# Fitting a nanobody to a helical face of a Medicago protein

A helical surface that mixes charged and hydrophobic side chains poses a double problem: a binder must cover the nonpolar patches without stranding the charges beside them. Here that surface belonged to a plant-specific domain TIGR01589 family protein from Medicago truncatula, and the binder was a 116-residue nanobody. Nothing was made or assayed, so every structure and binding effect below is a prediction.

Target sequence (possibly one domain of the protein): MPIGSMKRVTLEEICNMPSESVKGVTSEDIQQVENLIGQCLRKYMSPKQVVETLLSESKIEPEFTKIVWKKLEEHNAEFFKAYYTRVVLKQQIEQYNILLEKQKEIMDSQQNEVPLPPNSNGSHVSPSNENSESNSDQE

Starting nanobody: EVKLVESGGGLVQPGGSLRLSCAASGSDDRFAIMGWYRQTPGKQRDLVADIFRDSNISYGDSVKGRFTISRDNTKNTVYLQMNSLKPEDTAVYYCYGISRSFQLYWGQGTQVTVSS

Modelled complex:
């Protein structure tokens, strides 16, 4: 059940798109792409990674994947916003683990720009300050 | 103020079971995602499991098939049933939540020790 309880995309709304890549697309084609996207979501893939993976492994046209993704996003905004936060969290934790392995030489880690769980809630600002987001982002 | 409070950690022998709980306190609506990360004695952190609403679940590879995450529909509470525990599962388990305003919250952690 790859996309779980998410609202699915309809053939009608895909066929109303002004794109050549969706001409002749069937409900089965849409369901296939939705199922493949669901598998990728469980692996915390970004939209770019999903497009590349579906092309290389399943020969799905990138434009078609992007259209289905956009429609899923429109129907499931809460899920996708939460999903993106979750992807960022996973990336930041992976980066923390890498830095931990090489920590001895990295004294600038006092910047604490890696947003690991503090003893306080949420995105509370660390005392080491304002460059922190540039250190932990864009990945 | 929103707080996440873990309970249920402790010392258990290999092959044993534990059930962790994490309750959100405050006046907020149900969290969009709740789940668990763990921090090992080497201080690395790994995804254990998370769940969107009631059903969209992810597990870390090392716990799949042994751990089960679930949520209480009437509370902001997430559970982690941990079966067939191994020494490698020894860690501090942190509850986390992503609110419906997409803010990230962490609990203070609960220790799980699997040792003979």
């Amino acid at each position: 059940m790859p996309i779980g309880s998410m609202k699915r995309v309809t053939l009608e709304e895909i066929c109303n798109m002004p794109s050549e890549s969706v001409k002749g697309v069937t409900s089965e084609d849409i369901q296939q792409v939705e199922n493949l996207i669901g598998q990728c979501l469980r692996k915390y893939m970004s939209p770019k990674q999903v497009v590349e993976t579906l092309l290389s492994e399943s020969k799905i046209e990138p434009e078609f994947t992007k259209i289905v993704w956009k429609k899923l996003e429109e129907h499931n905004a809460e899920f996708f916003k939460a999903y993106y936060t979750r992807v960022v969290l996973k990336q930041q934790i992976e980066q923390y683990n890498i830095l931990l392995e090489k920590q001895k030489e990295i004294m600038d880690s006092q910047q604490n720009e890696v947003p690991l769980p503090p003893n306080s809630n949420g995105s509370h600002v660390s005392p080491s300050n304002e460059n922190s987001e540039s250190n932990s982002d864009q990945e | 103020e929103v707080k996440l409070v873990e309970s249920g950690g402790g010392l258990v022998q290999p092959g044993g079971s534990l059930r962790l709980s994490c309750a959100a306190s405050g006046s907020d609506d149900r969290f969009a995602i709740m789940g668990w990360y763990r921090q090992t004695p080497g201080k690395q952190r790994d995804l254990v499991a998370d769940i969107f609403r009631d059903s969209n679940i992810s597990y870390g590879d090392s716990v799949k098939g042994r751990f089960t995450i679930s949520r209480d529909n009437t509370k902001n509470t997430v559970y982690l049933q941990m079966n067939s525990l191994k020494p490698e599962d020894t860690a501090v388990y942190y509850c986390y939540g992503i609110s419906r305003s997409f803010q990230l919250y962490w609990g203070q952690g609960t220790q799980v020790t699997v040792s003979s």

Residues are numbered sequentially along each chain, without an antibody numbering scheme. In each round, a script made substitutions in the baseline, the best nanobody so far, and the variant was compared with it.

## Round 1: I33L, F52Y, D54E, N56H

Binder I33, in CDR1, rested on target A82 and R86. In CDR2, F52 lay against target F79, N56 grazed the target, and D54 had no stable partner.

The calculation strongly disfavored replacing all four, and the baseline stayed. No reliable complex emerged, so the loss could not be traced to any one substitution.

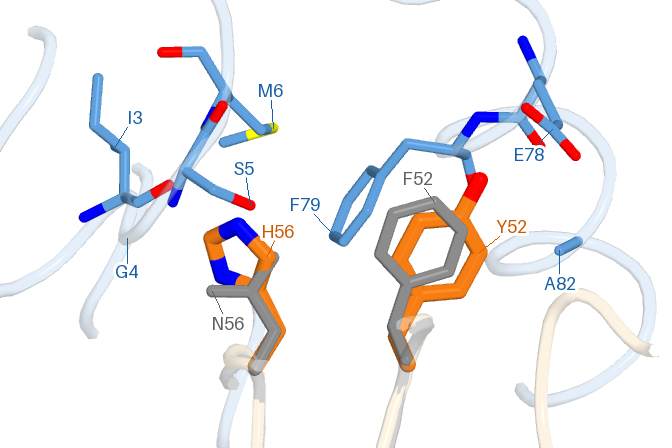
N56H and F52Y, overlaid on the baseline pose near target I3, F79 and A82, with old side chains gray, new ones orange and target residues blue. In every panel, a dashed line is a polar contact in that particular model; the discussion ignores those that don't recur across predictions.

## Round 2: R53G, N56F, S101N, Q103G

In CDR2, R53 formed a salt bridge with target E78, while N56 only brushed target I3, G4 and F79. S101 and Q103, in CDR3, made no lasting contact.

This variant was predicted to bind more tightly and became the baseline. The salt bridge was gone, but F56 now lay against target P2, L41, R42 and Y44, and positions 101 and 103 remained free. The ring's added nonpolar contact plausibly helped, although the four substitutions were not separated.

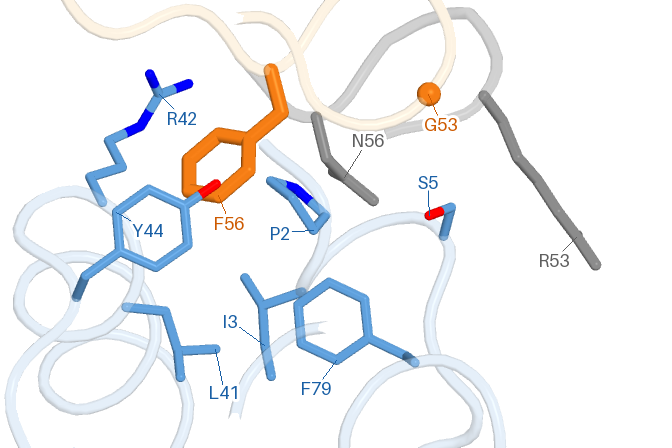
N56F and R53G with target P2, L41, R42, Y44 and F79.

## Round 3: L104K

Binder L104, in CDR3, made a hydrophobic contact with target L89. Lysine there was expected to reduce affinity and was not kept.

K104 touched target T85 and hydrogen-bonded to Q92, but the pose shifted, and both this position and binder Y37 lost L89. The new polar bond apparently did not repay the lost packing.

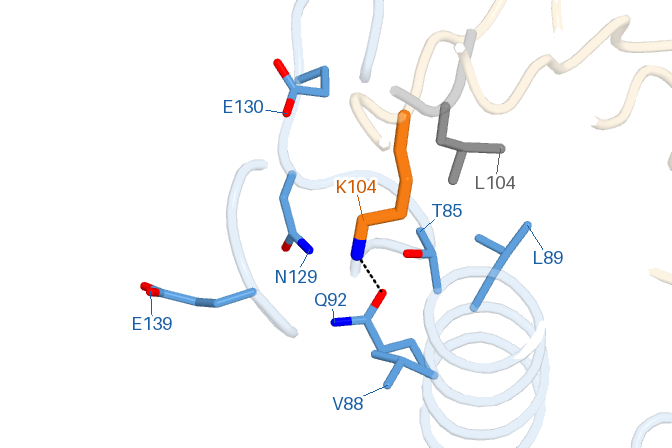
L104K with target T85, L89 and Q92.

## Round 4: F102I

The ring of F102, in CDR3, leaned on target K81 and A82. Isoleucine was predicted to be harmless but no help, leaving the baseline in place.

In a shifted pose, I102 met target K81 and T85, while binder I98 picked up A82. The aromatic ring therefore seemed dispensable.

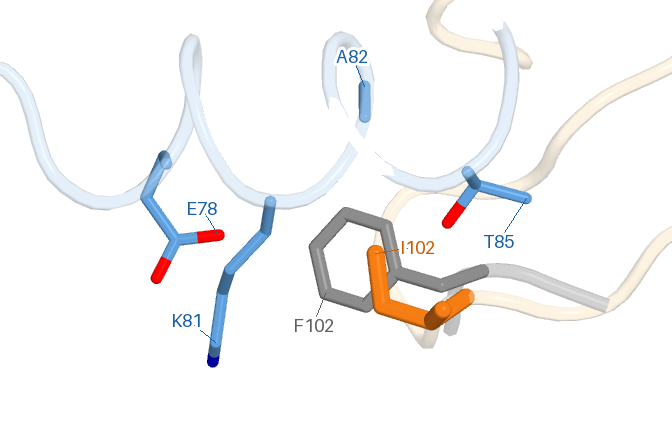
F102I with target K81, A82 and T85.

## Round 5: F56D

Binder F56 covered target P2, L41, R42 and Y44. With aspartate in its place, the nanobody was predicted to bind much more weakly, and the variant was dropped.

The pose moved, and D56 only skimmed target P2 and R42. A nearby arginine did not guarantee a salt bridge: this patch probably needed the broad nonpolar surface that a short, charged side chain lacks.

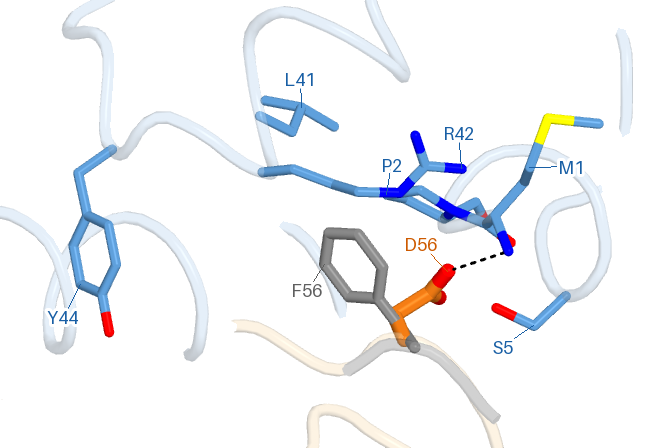
F56D with target P2, L41, R42 and Y44.

## Round 6: Y96E

Binder Y96, at the base of CDR3, hydrogen-bonded to target R86 and rested against L89. Glutamate was predicted to impair binding severely, so tyrosine stayed.

The model gave no dependable pose to inspect. Glutamate could in principle pair with the arginine, but it would likely be a poor substitute for a ring beside the leucine.

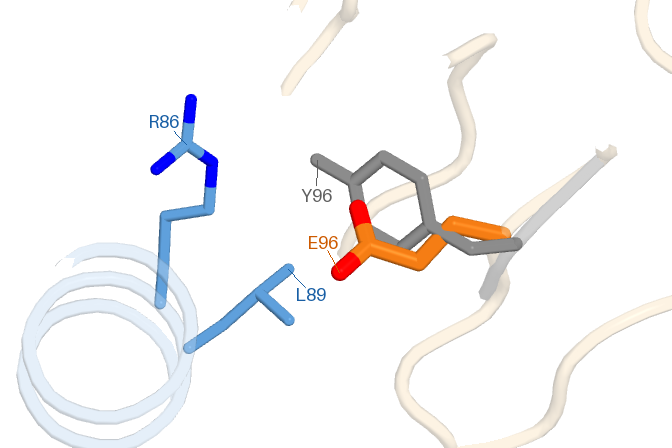
Y96E, overlaid on the baseline pose, with target R86 and L89.

## Round 7: S58R, Y96G, R100V, L104N

Binder Y96 and L104 both contacted target L89, with Y96 also bonding to R86. S58 lightly touched target R42 and Y44, and R100 grazed E78.

Together the substitutions were predicted to be very harmful and were discarded. The binding mode was uncertain. Stripping two side chains from target L89 was a plausible cause, though not an isolated one.

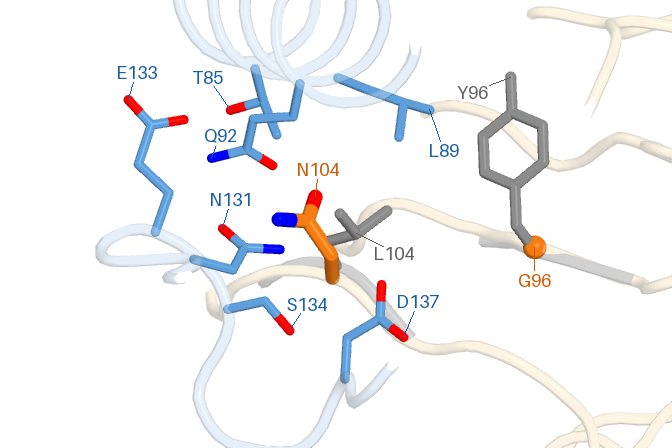
L104N and Y96G, overlaid on the baseline pose, with target T85, L89 and Q92.

## Round 8: I98V

I98, in CDR3, sat against target T85 and R86. Valine, just one carbon smaller, was disfavored by the calculation, and isoleucine remained.

V98 contacted target A82 and T85 but no longer R86, and in the shifted pose binder F56 lost target Y44. Isoleucine's extra reach may have helped seat the nanobody.

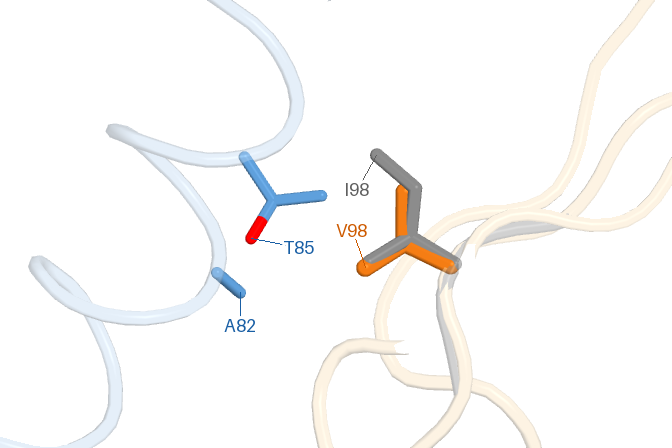
I98V with target A82 and T85, the old binder overlaid on the new pose.

## Round 9: F102V

Binder F102, still against target K81 and A82, was shortened to valine. Predicted affinity was essentially unchanged, and the baseline held.

Like isoleucine, V102 touched target K81 and T85 while binder I98 gained A82. The two branched side chains seemed to trade one contact for another.

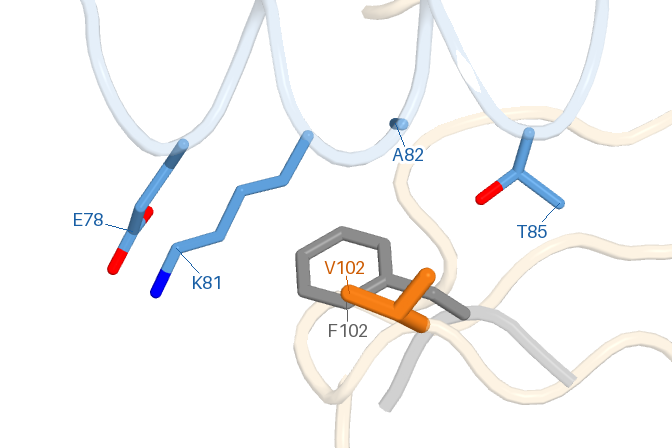
F102V with target K81, A82 and T85.

## Round 10: F52Y, F56E, Y96D, I98Q

Binder F52 now nestled among target Y44, F79, A82 and Y83, and F56 covered the adjoining patch around L41 and R42. Binder Y96 and I98 flanked target R86.

The combination was expected to reduce affinity sharply and was set aside. No trustworthy pose was found. All four positions had become more polar, and the acids at 56 and 96 resembled substitutions already disfavored alone.

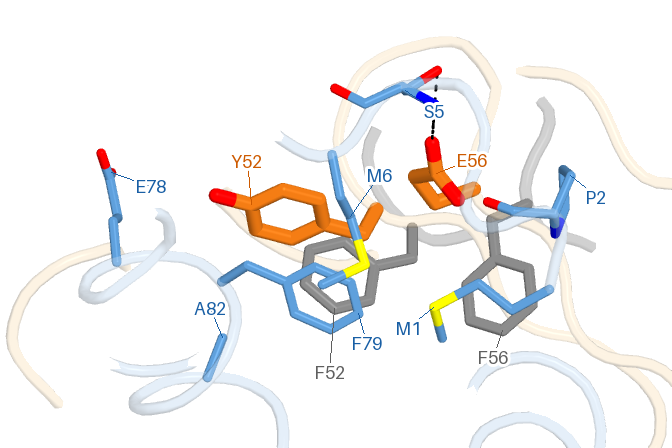
F56E and F52Y with target P2, E78, F79 and A82.

## Round 11: I33Y, F52V, Y96M, F102S

Binder I33 touched target R86, and F52 lay in the aromatic cluster around target F79. Binder Y96 met target R86 and L89, while F102 met K81 and A82.

Far weaker binding was predicted, so the baseline stood. The nanobody could not be placed with confidence. Three rings had been removed and another introduced, leaving the cause unresolved.

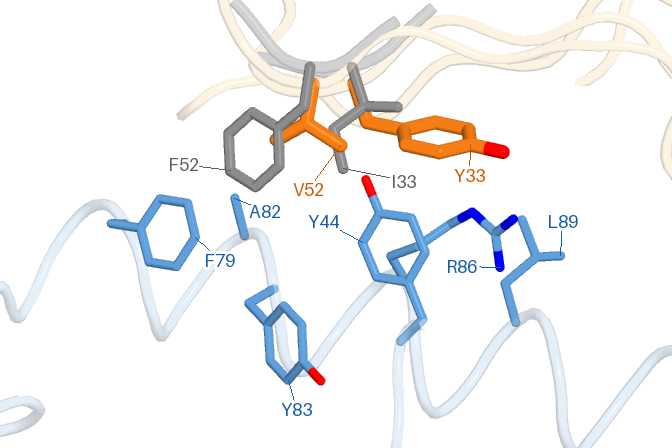
F52V and I33Y, overlaid on the baseline pose, with target Y44, F79, Y83 and R86.

## Round 12: F56W

The phenyl ring of binder F56, on target P2, L41, R42 and Y44, was enlarged to an indole. The calculation rated this about neutral, and phenylalanine was retained.

With a shift in pose, W56 kept target P2, L41 and R42 and exchanged Y44 for F79. The patch appeared to accept either ring without rewarding extra size.

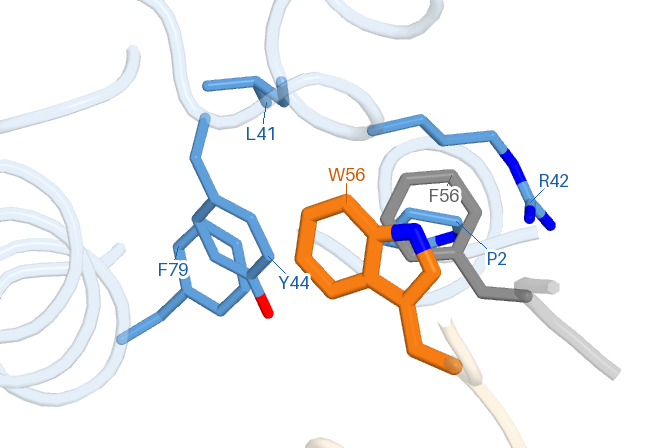
F56W with target P2, L41, R42, Y44 and F79.

## Round 13: F52V, F56I, F102L, Y105F

Binder F52 and F56 spanned the surface around target Y44, F102 leaned on target K81 and A82, and Y105 had no regular partner.

This set was predicted to impair binding greatly and went no further. V52 kept target Y44 and F79 but lost A82 and Y83, I56 touched L41, R42 and F79, and L102 made only glancing contact. F105 stayed free. The pose shifted, and binder Y37 and W106 lost target L89. Hydrophobicity alone seemed insufficient, perhaps because the smaller CDR2 side chains filled the site less well.

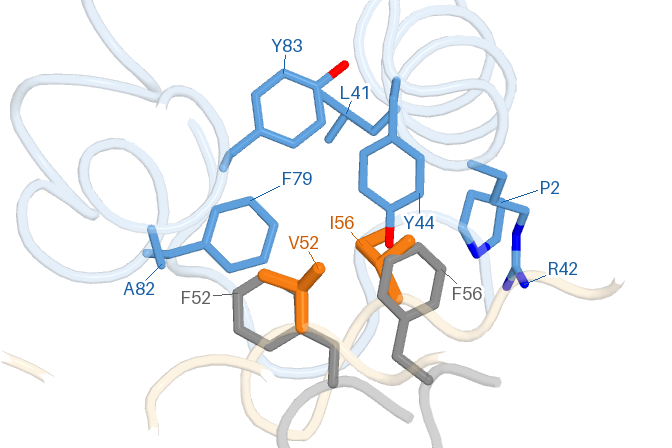
F56I and F52V with target L41, R42, Y44, F79 and Y83.

## Round 14: F52Y, F56L, Y96F, L104F

Binder F52 and F56 shared target Y44, while binder Y96 and L104 shared target L89. Binder Y96 also bonded to target R86.

Conservative as they looked, these substitutions were strongly disfavored by the calculation, and none was kept. There was no credible pose to explain why. Adding a hydroxyl at 52, removing one at 96, or reshaping 56 and 104 could each have contributed.

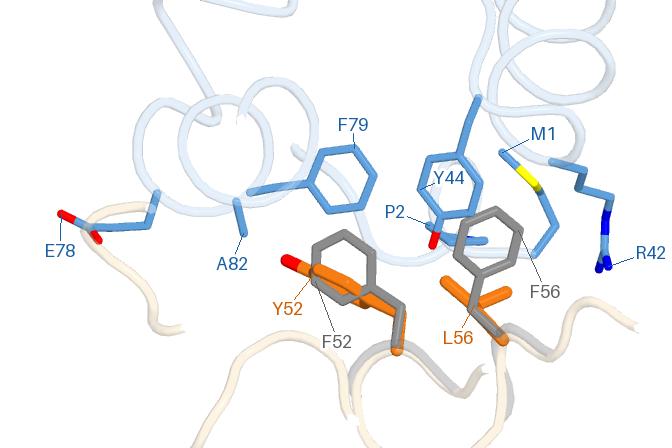
F52Y and F56L, overlaid on the baseline pose, with target R42, Y44, F79 and A82.

## Round 15: F102G

Here the side chain of binder F102, which contacted target K81 and A82, was removed entirely. Glycine was predicted to improve binding greatly, and this variant became the baseline.

The backbone of G102 hydrogen-bonded to target T85. Binder I33 gained target A82, and framework L47 gained L89 and K90, although some other framework contacts lapsed, including Y37 with target L89. Since isoleucine and valine had been neutral, modest shrinking was evidently not enough. Glycine's flexibility and lack of a side chain probably let the loop's backbone approach the helix.

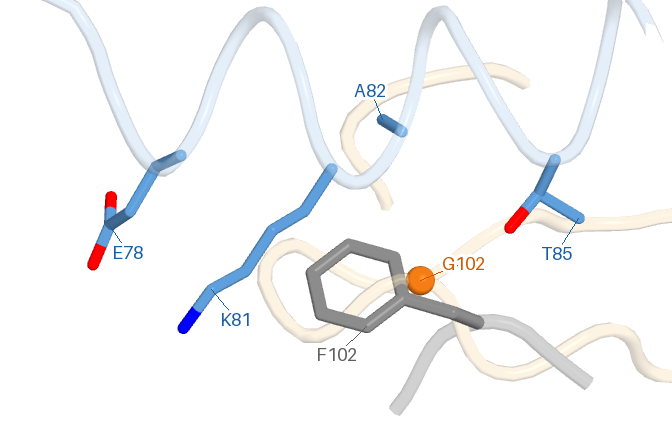
F102G with target K81, A82 and T85.

## Round 16: S55Y

S55, in CDR2, made only faint contact with target I3 and S5. Tyrosine was expected to leave affinity about the same and was not adopted.

Y55 lay against target I3, S5, M6 and F79. These additional contacts did not explain the flat result, though packing against a possibly mobile N-terminus may be worth little.

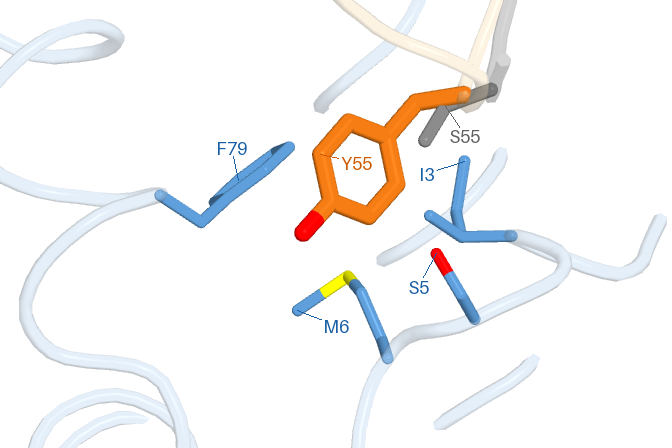
S55Y with target I3, S5, M6 and F79.

## Round 17: D28I, D54E, G102F, G103K

Of these binder residues, only G102 engaged the target consistently, through its backbone bond to T85. The variant was predicted to bind far more weakly and was rejected.

F102 returned to target E78, K81 and A82, the backbone bond vanished, and the other three positions still made no stable contact. The pose shifted, restoring older framework contacts while binder L47 lost target L89, K90 and I93. Reversing F102G likely accounted for much of the loss, though the other substitutions may have added to it.

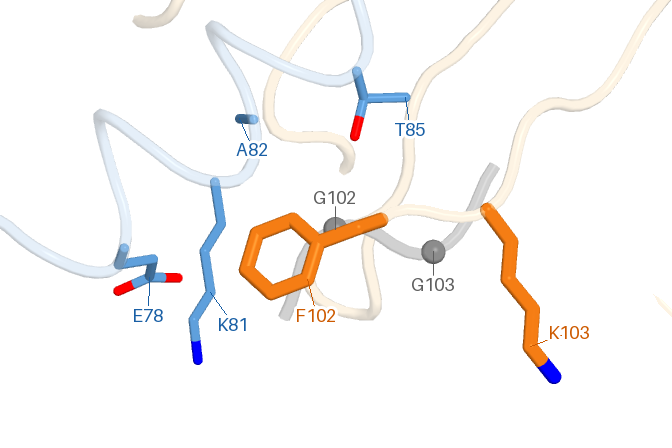
G102F and G103K with target E78, K81, A82 and T85.

## What the predictions favor at this site

The best design came from round 15 and carried R53G, N56F, S101N, F102G and Q103G. It was predicted to bind much more tightly than the start, with a confidently modelled interface.

Final nanobody: EVKLVESGGGLVQPGGSLRLSCAASGSDDRFAIMGWYRQTPGKQRDLVADIFGDSFISYGDSVKGRFTISRDNTKNTVYLQMNSLKPEDTAVYYCYGISRNGGLYWGQGTQVTVSS

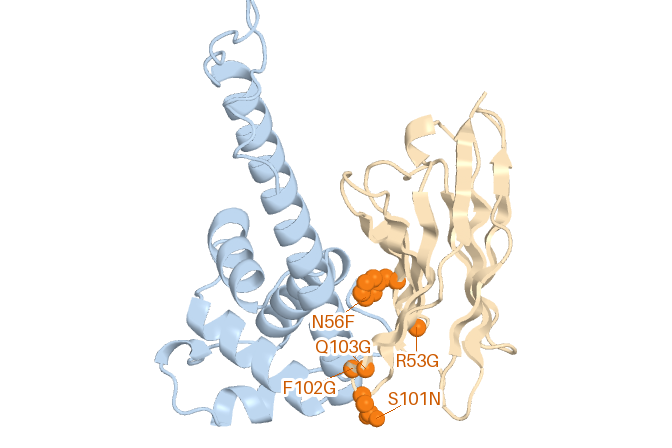
The final complex, with the target pale blue, the binder pale orange and side chains that differ from the start as orange spheres.

The predictions favored two aromatic anchors in CDR2. Binder F52 fitted among target Y44, F79, A82 and Y83, although it was never changed alone. F56 ended up against target I3, R42, Y44 and F79, and tryptophan was tolerated at that position.

Along the helix, they favored isoleucine at binder 98, against target A82, T85 and R86, and glycine at 102, with its backbone bonded to target T85. Target R86 was also met by binder I33 and a salt bridge from D50. Farther along, binder Y96, L47 and W106 covered target L89, while framework Y37 met target I93 and R45 bonded through the backbone to target N97.

The calculations argued against acids at binder 56 or 96, lysine in place of L104, shortening I98, and restoring a bulky side chain at 102. Replacing several packing residues at once was consistently disfavored, and extra contact with the target's N-terminus through position 55 brought no predicted gain.